The target was a phage tail protein from Desulfobulbales.

Target sequence: MNPRFVLGANSLQFTRGIRYPVSRPVEKIQVIDRTGGGSLQVEDLGTTIKTFPIVFRGLPLADYQALKTWHNTICNGAANPFTYYDEEGNAHTVRLLTTKIDFPETSYHRFAGELLLEVVG

Starting binder: SPDENSPEVKKANFMLRLNNLQVKYDGPDSPEAKKLLAEAEKALEEGASEKEYDELLSRLEAFFEANAQ

Structure prediction before any mutation:
């Protein structure tokens, strides 16, 4: 399925899908230290960070304009969380961490770039 | 969350709904389709009331449903 963003009455449906390879990084925030005896000490801060990097290689002009409108007016950069529907149709509450939408036009009316979404909570 | 009553959010909502309709349309490229899309583009450039945006979207939806393959 192509990506979809939803916030209240607003939705954006992309006409292009995520390009392979696809990744779903998960990170634990931990402090890892080595004692004077050489053993590891791990302080687990209890936070798991899940992100969705979205890569576009040929985003159509209409999708790119809609994405800029989403960023500037709907989610206001990272300020307003929204629902992201992934390629499997699963819903995630996310923030858009990509604060500048400036994708190069790699061919006539086709744009390449990346978004980074972080799962909220 | 965005202020749904602001003119900027209403315009953005119209643009997003227009884009979503165009994504789903798989019928022929016709003079009438071009005319309706030009009216929508003009409304985006000049600004319009929410009622005007809704009327344009309704006309586009009806046209696309009637002309879908």
């Amino acid at each position: 399925m192509n990506p979809r963003f939803v916030l209240g009455a607003n939705s954006l449906q992309f006409t292009r899908g995520i390009r392979y390879p696809v990744s779903r990084p998960v990170e634990k925030i931990q402090v890892i230290d080595r004692t004077g005896g050489g053993s590891l000490q791990v302080e687990d801060l209890g936070t798991t960070i899940k992100t969705f990097p979205i890569v576009f290689r040929g985003l159509p002009l209409a999708d790119y304009q809609a994405l800029k409108t989403w960023h500037n007016t709907i989610c206001n950069g990272a300020a307003n969380p929204f629902t992201y529907y992934d390629e499997e149709g699963n819903a995630h509450t996310v923030r858009l961490l990509t604060t500048k939408i400036d994708f190069p036009e790699t061919s006539y009316h086709r744009f390449a770039g990346e978004l980074l979404l972080e799962v909220v909570g | 969350s965005p202020d749904e009553n602001s003119p900027e959010v209403k315009k953005a909502n119209f643009m997003l709904r227009l884009n979503n309709l165009q994504v789903k349309y798989d019928g022929p490229d016709s003079p009438e389709a071009k005319k309706l899309l030009a009216e929508a583009e003009k409304a985006l450039e000049e600004g319009a009331s929410e009622k005007e945006y809704d009327e344009l979207l309704s006309r586009l939806e009806a046209f696309f449903e009637a002309n879908a393959q």

Every structure and binding verdict here was predicted from a model of the interface, not measured.

## Round 1: V9N

We began with the binder replacement V9N, which underperformed the starting design in silico. The valine, in helix 1, had only grazed target T73, yet with asparagine the binder could not be placed reliably. Perhaps a polar amide suited that edge less well than a nonpolar group.

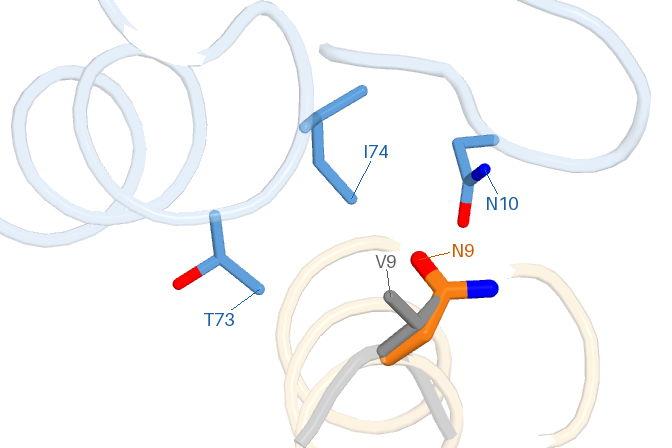
V9N overlaid on the earlier pose, with the old side chain gray, the new one orange, and target N10, T73 and I74 blue. Dashes in these pictures mark polar contacts in a single prediction; the text goes by what most predictions agree on, which may be fewer bonds.

## Round 2: L16I and V23T

Next came L16I and V23T in helix 1, and the pair underperformed in silico, leaving the pose uncertain. Binder L16 had nestled among target L12, A66, W70 and I74, while binder V23 had rested on target T15. Isoleucine branches closer to the backbone and may have fitted that hydrophobic patch poorly, though either replacement could have been responsible.

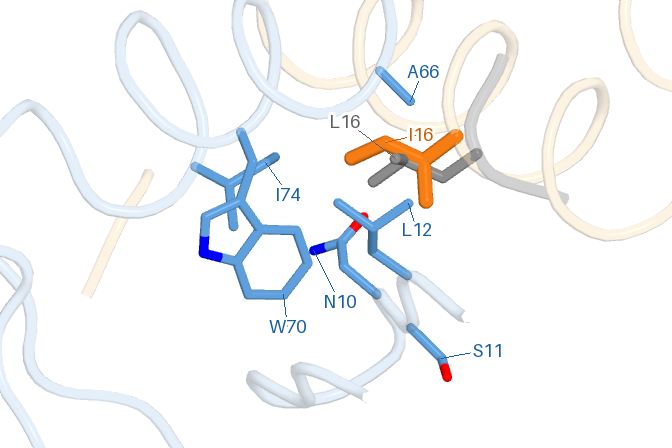
L16I among target N10, S11, L12, A66, W70 and I74.

## Round 3: P2L

P2L, in the binder's opening loop, outperformed the starting design in silico. Proline had touched target L7; leucine kept that contact and reached target I74 too. The longer side chain presumably covered more nonpolar surface. This design became the incumbent, our best so far.

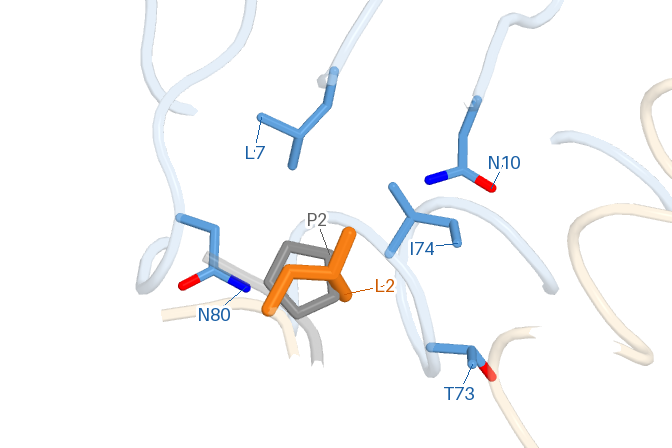
P2L near target L7, N10, T73, I74 and N80.

## Round 4: N19Y

With N19Y in helix 1, the binder outperformed the incumbent in silico. Asparagine had merely brushed the target. Tyrosine lay against target L12, A62, D63 and A66, hydrogen-bonding to D63 and the Q13 backbone. Filling that space apparently outweighed binder M15 losing touch with target Q65, and Y19 was kept.

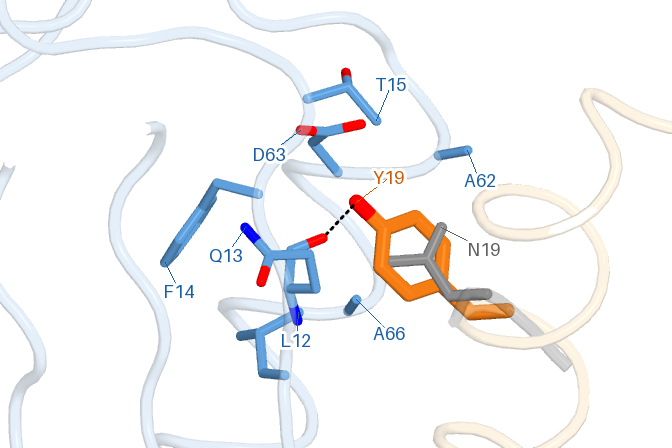
N19Y with target L12, Q13, F14, T15, A62, D63 and A66.

## Round 5: L2Y and A12V

Combining L2Y in the loop with A12V in helix 1 underperformed badly in silico. Binder L2 had covered target L7 and I74, and binder A12 had sat against target T73. Both replacements added bulk, so crowding was plausible, but no dependable complex emerged to show it.

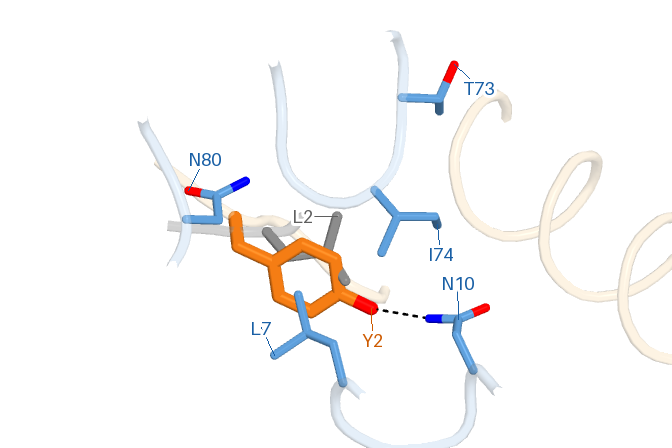
L2Y beside target L7, N10, T73, I74 and N80.

## Round 6: L16Q and V23H

The helix 1 pair L16Q and V23H underperformed by a wide margin in silico, with no trustworthy placement. Glutamine put an amide where leucine had met the hydrophobic patch around target W70, and histidine put a larger, polar ring where valine had met target T15. Burying polar groups without partners is costly, which may have contributed.

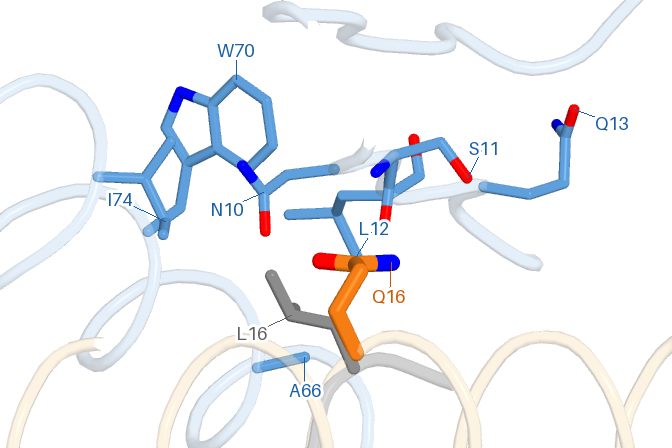
L16Q overlaid on the earlier pose, with target residues including L12, A66, W70 and I74.

## Round 7: D26E

D26E, in the loop after helix 1, roughly matched the incumbent in silico. Neither acid held a lasting contact with the target, so the extra length seemed to offer little here. The binder kept D26.

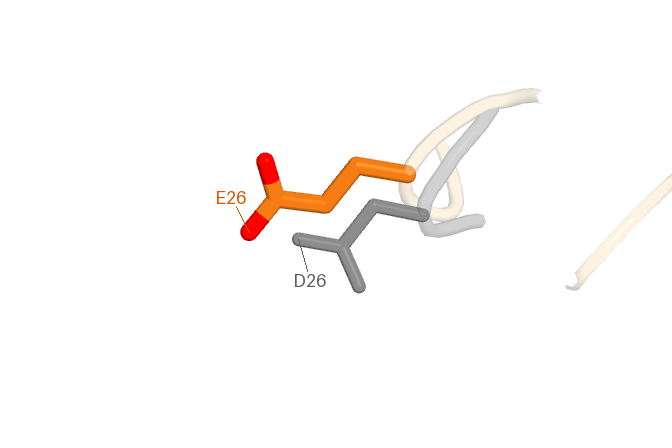
D26E, with no target residue close enough to draw.

## Round 8: E8A

Trimming a helix 1 side chain with E8A made little difference in silico. Glutamate and alanine both just skimmed target T73, suggesting that the charge contributed little. The replacement was set aside.

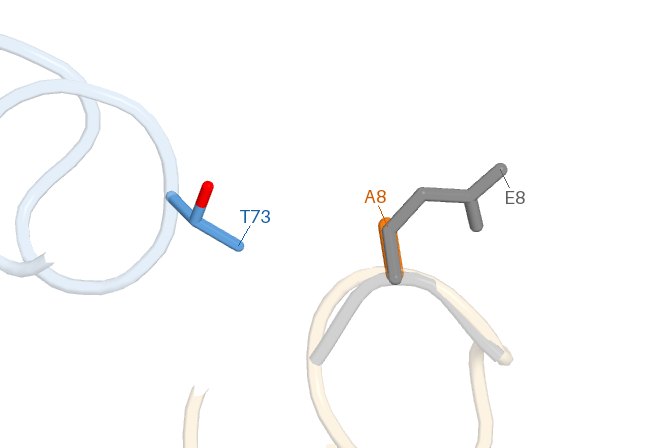
E8A next to target T73.

## Round 9: S1V and Y19M

S1V at the binder's tip and Y19M in helix 1 together underperformed in silico. V1 made a backbone hydrogen bond to target N80, which serine had only grazed in the incumbent. Methionine still met target A62, D63 and A66 but gave up target L12 and tyrosine's hydrogen bonds, and binder N20 lost its bond to the target S11 side chain. Losing the ring was a plausible cause, though it was not isolated.

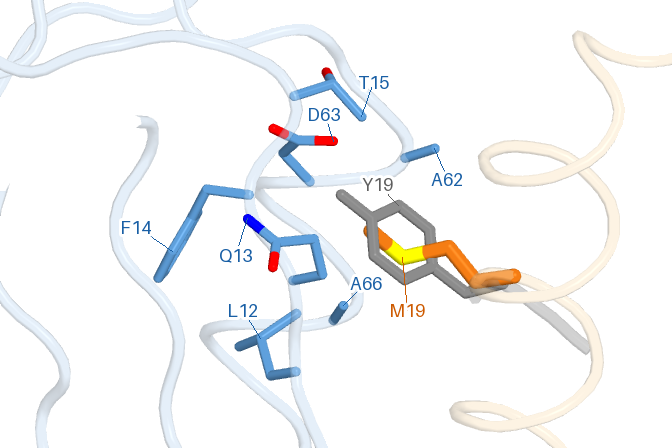
Y19M with target L12, Q13, F14, T15, A62, D63 and A66.

## Round 10: N20Y

N20Y in helix 1 came out about level in silico and was not kept. Asparagine's hydrogen bonds to target strand residues S11 and Q13 gave way to a ring resting on Q13. Binder Y19 lost its hydrogen bonds and target L12, but reached target Q65. Meanwhile, binder E4 bonded to the target A9 backbone, and binder L16 met target T69. The gains and losses seemed to cancel.

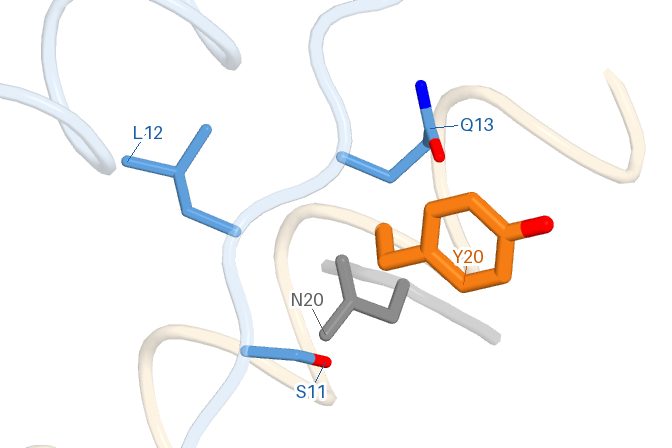
N20Y beside target S11, L12 and Q13.

## Round 11: N13L and N20S

Replacing two helix 1 asparagines, through N13L and N20S, underperformed severely in silico and left the complex unresolved. Binder N13 had hydrogen-bonded to target N10 and the A9 backbone, and binder N20 to target S11 and Q13. Leucine's side chain cannot make such bonds and serine has less reach, so the helix may have lost its polar anchoring.

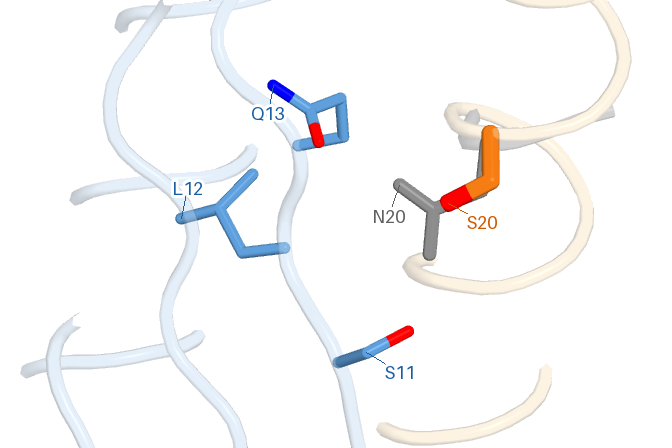
N20S overlaid on the earlier pose, with target S11, L12 and Q13.

## Round 12: V23A and D26E

V23A in helix 1, joined by D26E in the following loop, outperformed the incumbent in silico, and both were carried forward. Alanine still rested on target T15, while glutamate just reached target R16. Binder E4 gained a bond to the target A9 backbone, binder L16 met target T69, and binder Y19 traded its hydrogen bonds and target L12 for target Q65.

Those shifts had also appeared in round 10 without benefit, so they did not explain the gain by themselves. Since D26E alone had been neutral, the alanine seemed to matter, whether independently or with the glutamate.

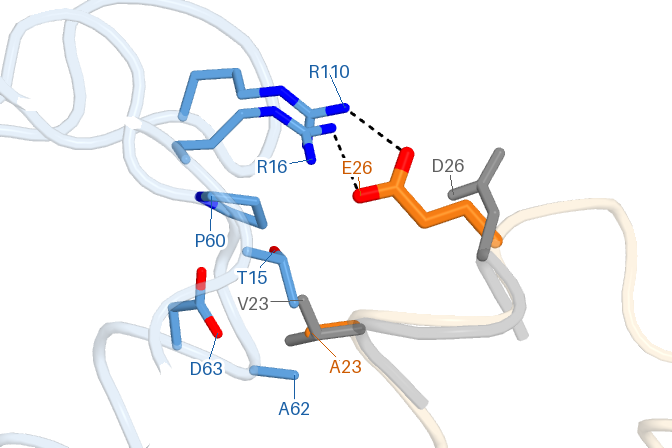
V23A and D26E, with the old binder overlaid on the new pose, near target T15, R16, P60, A62, D63 and R110.

## Round 13: N13R and Y19N

A design carrying N13R and Y19N in helix 1 greatly underperformed in silico. Arginine lay against target A9 and N10, keeping a hydrogen bond to N10 but not to the A9 backbone. At binder position 19, asparagine retained target A62 but surrendered Q65 and A66. Binder L16 also lost target T69, and a new bond from binder E4 to target N10 evidently did not compensate.

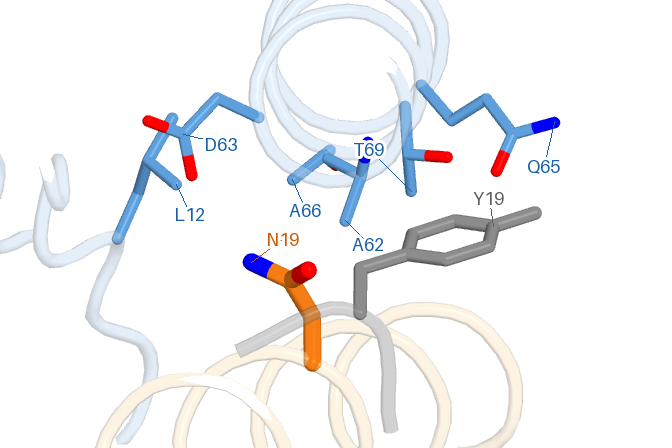
Y19N with target L12, A62, D63, Q65, A66 and T69.

## Round 14: E8K

Reversing a helix 1 charge with E8K produced a near tie in silico, and the incumbent stayed. Lysine leaned more fully on target T73 than glutamate had. With acidic, basic and small side chains all faring alike, this position looked permissive.

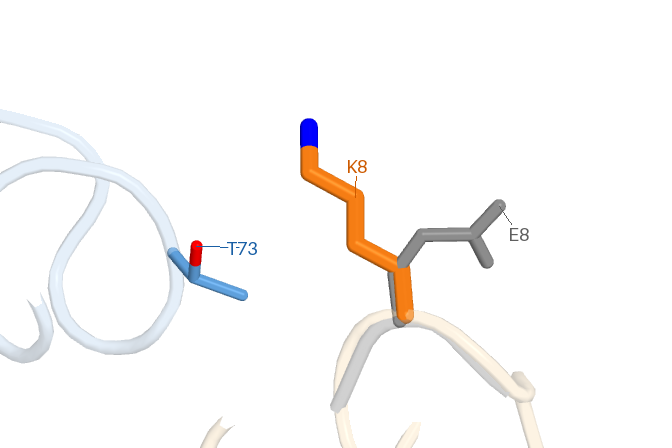
E8K next to target T73.

## Round 15: P28V and L44G

P28V in a loop and L44G in helix 2 jointly outperformed the incumbent in silico, and both were retained. Neither position engaged the target consistently, before or after. Elsewhere, binder E8 settled against target T73 and binder M15 left target T69. The contacts offered no clear explanation for the gain.

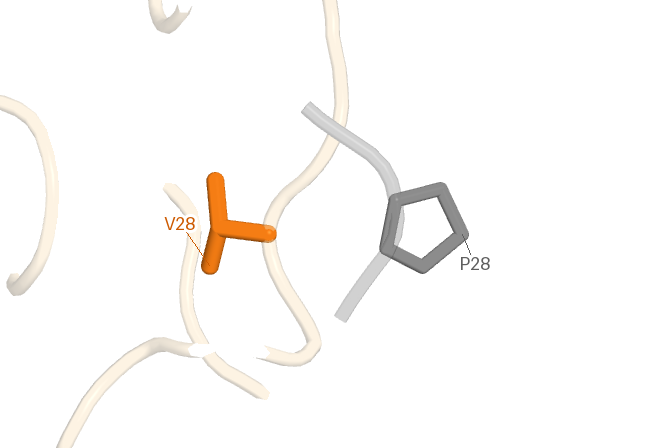
P28V, with the old binder overlaid on the new pose and no target residue close enough to draw.

## Round 16: V9P and A23V

With V9P and A23V in helix 1, the design underperformed sharply in silico and had no convincing bound arrangement. Binder V9 had lightly touched target N10, T73 and I74, and binder A23 had sat on target T15. Proline lacks a backbone amide hydrogen and may have disturbed the helix, although restoring V23 could also have hurt.

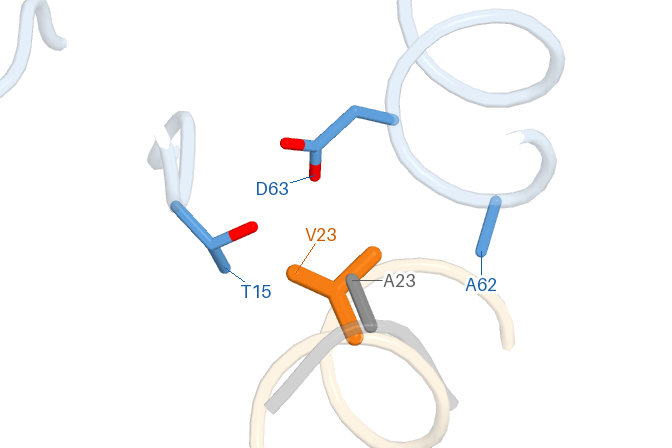
A23V overlaid on the earlier pose, with target T15, A62 and D63.

## Round 17: N20R and K24D

The helix 1 replacements N20R and K24D underperformed in silico. Arginine lay against target Q13 without asparagine's hydrogen bond to its backbone, while binder position 24 still only brushed target T15. Binder E8 and A23 also loosened from target T73 and T15, respectively. Because round 10 had tolerated losing that bond, the altered charges or wider loosening may have mattered more.

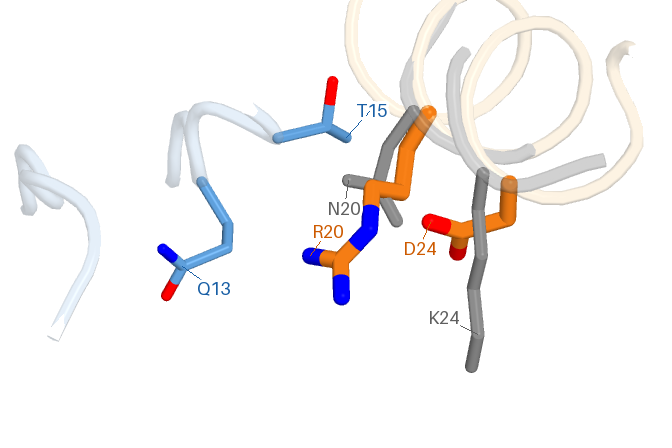
N20R and K24D near target Q13 and T15.

## Round 18: E26Q

E26Q, in the loop after helix 1, underperformed the incumbent in silico. By now, glutamate had formed a salt bridge with target R110. Glutamine, similar in size but neutral, offered only a hydrogen bond, and binder E8 slipped from target T73. That suggested the negative charge was useful once it had a partner.

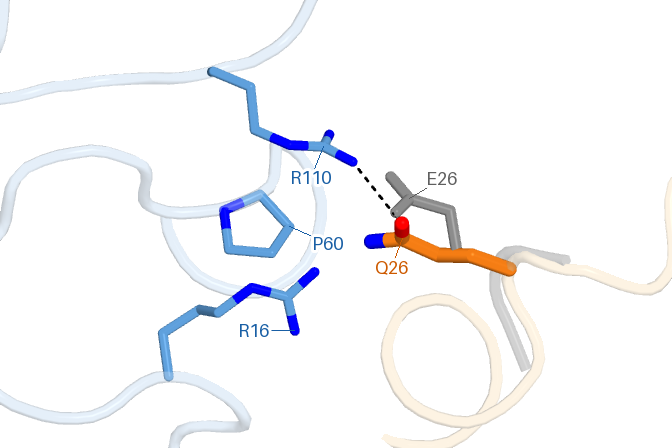
E26Q with target R16, P60 and R110.

## What the predictions favored

The best design came from round 15 and carried P2L, N19Y, V23A, D26E, P28V and L44G. It far outperformed the start in silico, with a confidently predicted interface.

Final binder: SLDENSPEVKKANFMLRLYNLQAKYEGVDSPEAKKLLAEAEKAGEEGASEKEYDELLSRLEAFFEANAQ

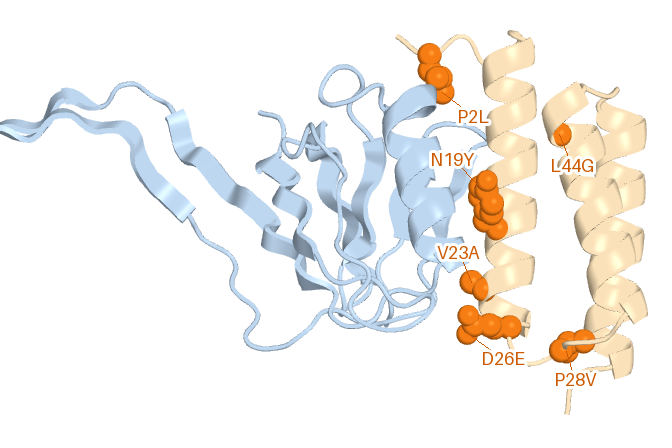
The final complex, with the target pale blue, the binder pale orange, and side chains that differ from the start as orange spheres.

So what did this target want? The predictions favored a binder helix with leucine at 16 against the hydrophobic patch around target W70, and tyrosine at 19 across target A62, Q65 and A66. Binder L2 extended that coverage to target L7 and I74. Binder N13 and N20 supplied hydrogen bonds along the target's A9 to Q13 stretch, though position 20 also tolerated tyrosine. Small alanines at binder positions 12 and 23 suited target T73 and T15, and glutamate at 26 complemented target R110. Binder position 8 was forgiving.

The predictions disfavored asparagine at binder position 9 and neutralizing E26. They also went against proline at 9, extra bulk at 2 and 12, replacing N13 or L16, and giving up the ring at 19, although those warnings came from paired replacements whose individual effects remained uncertain.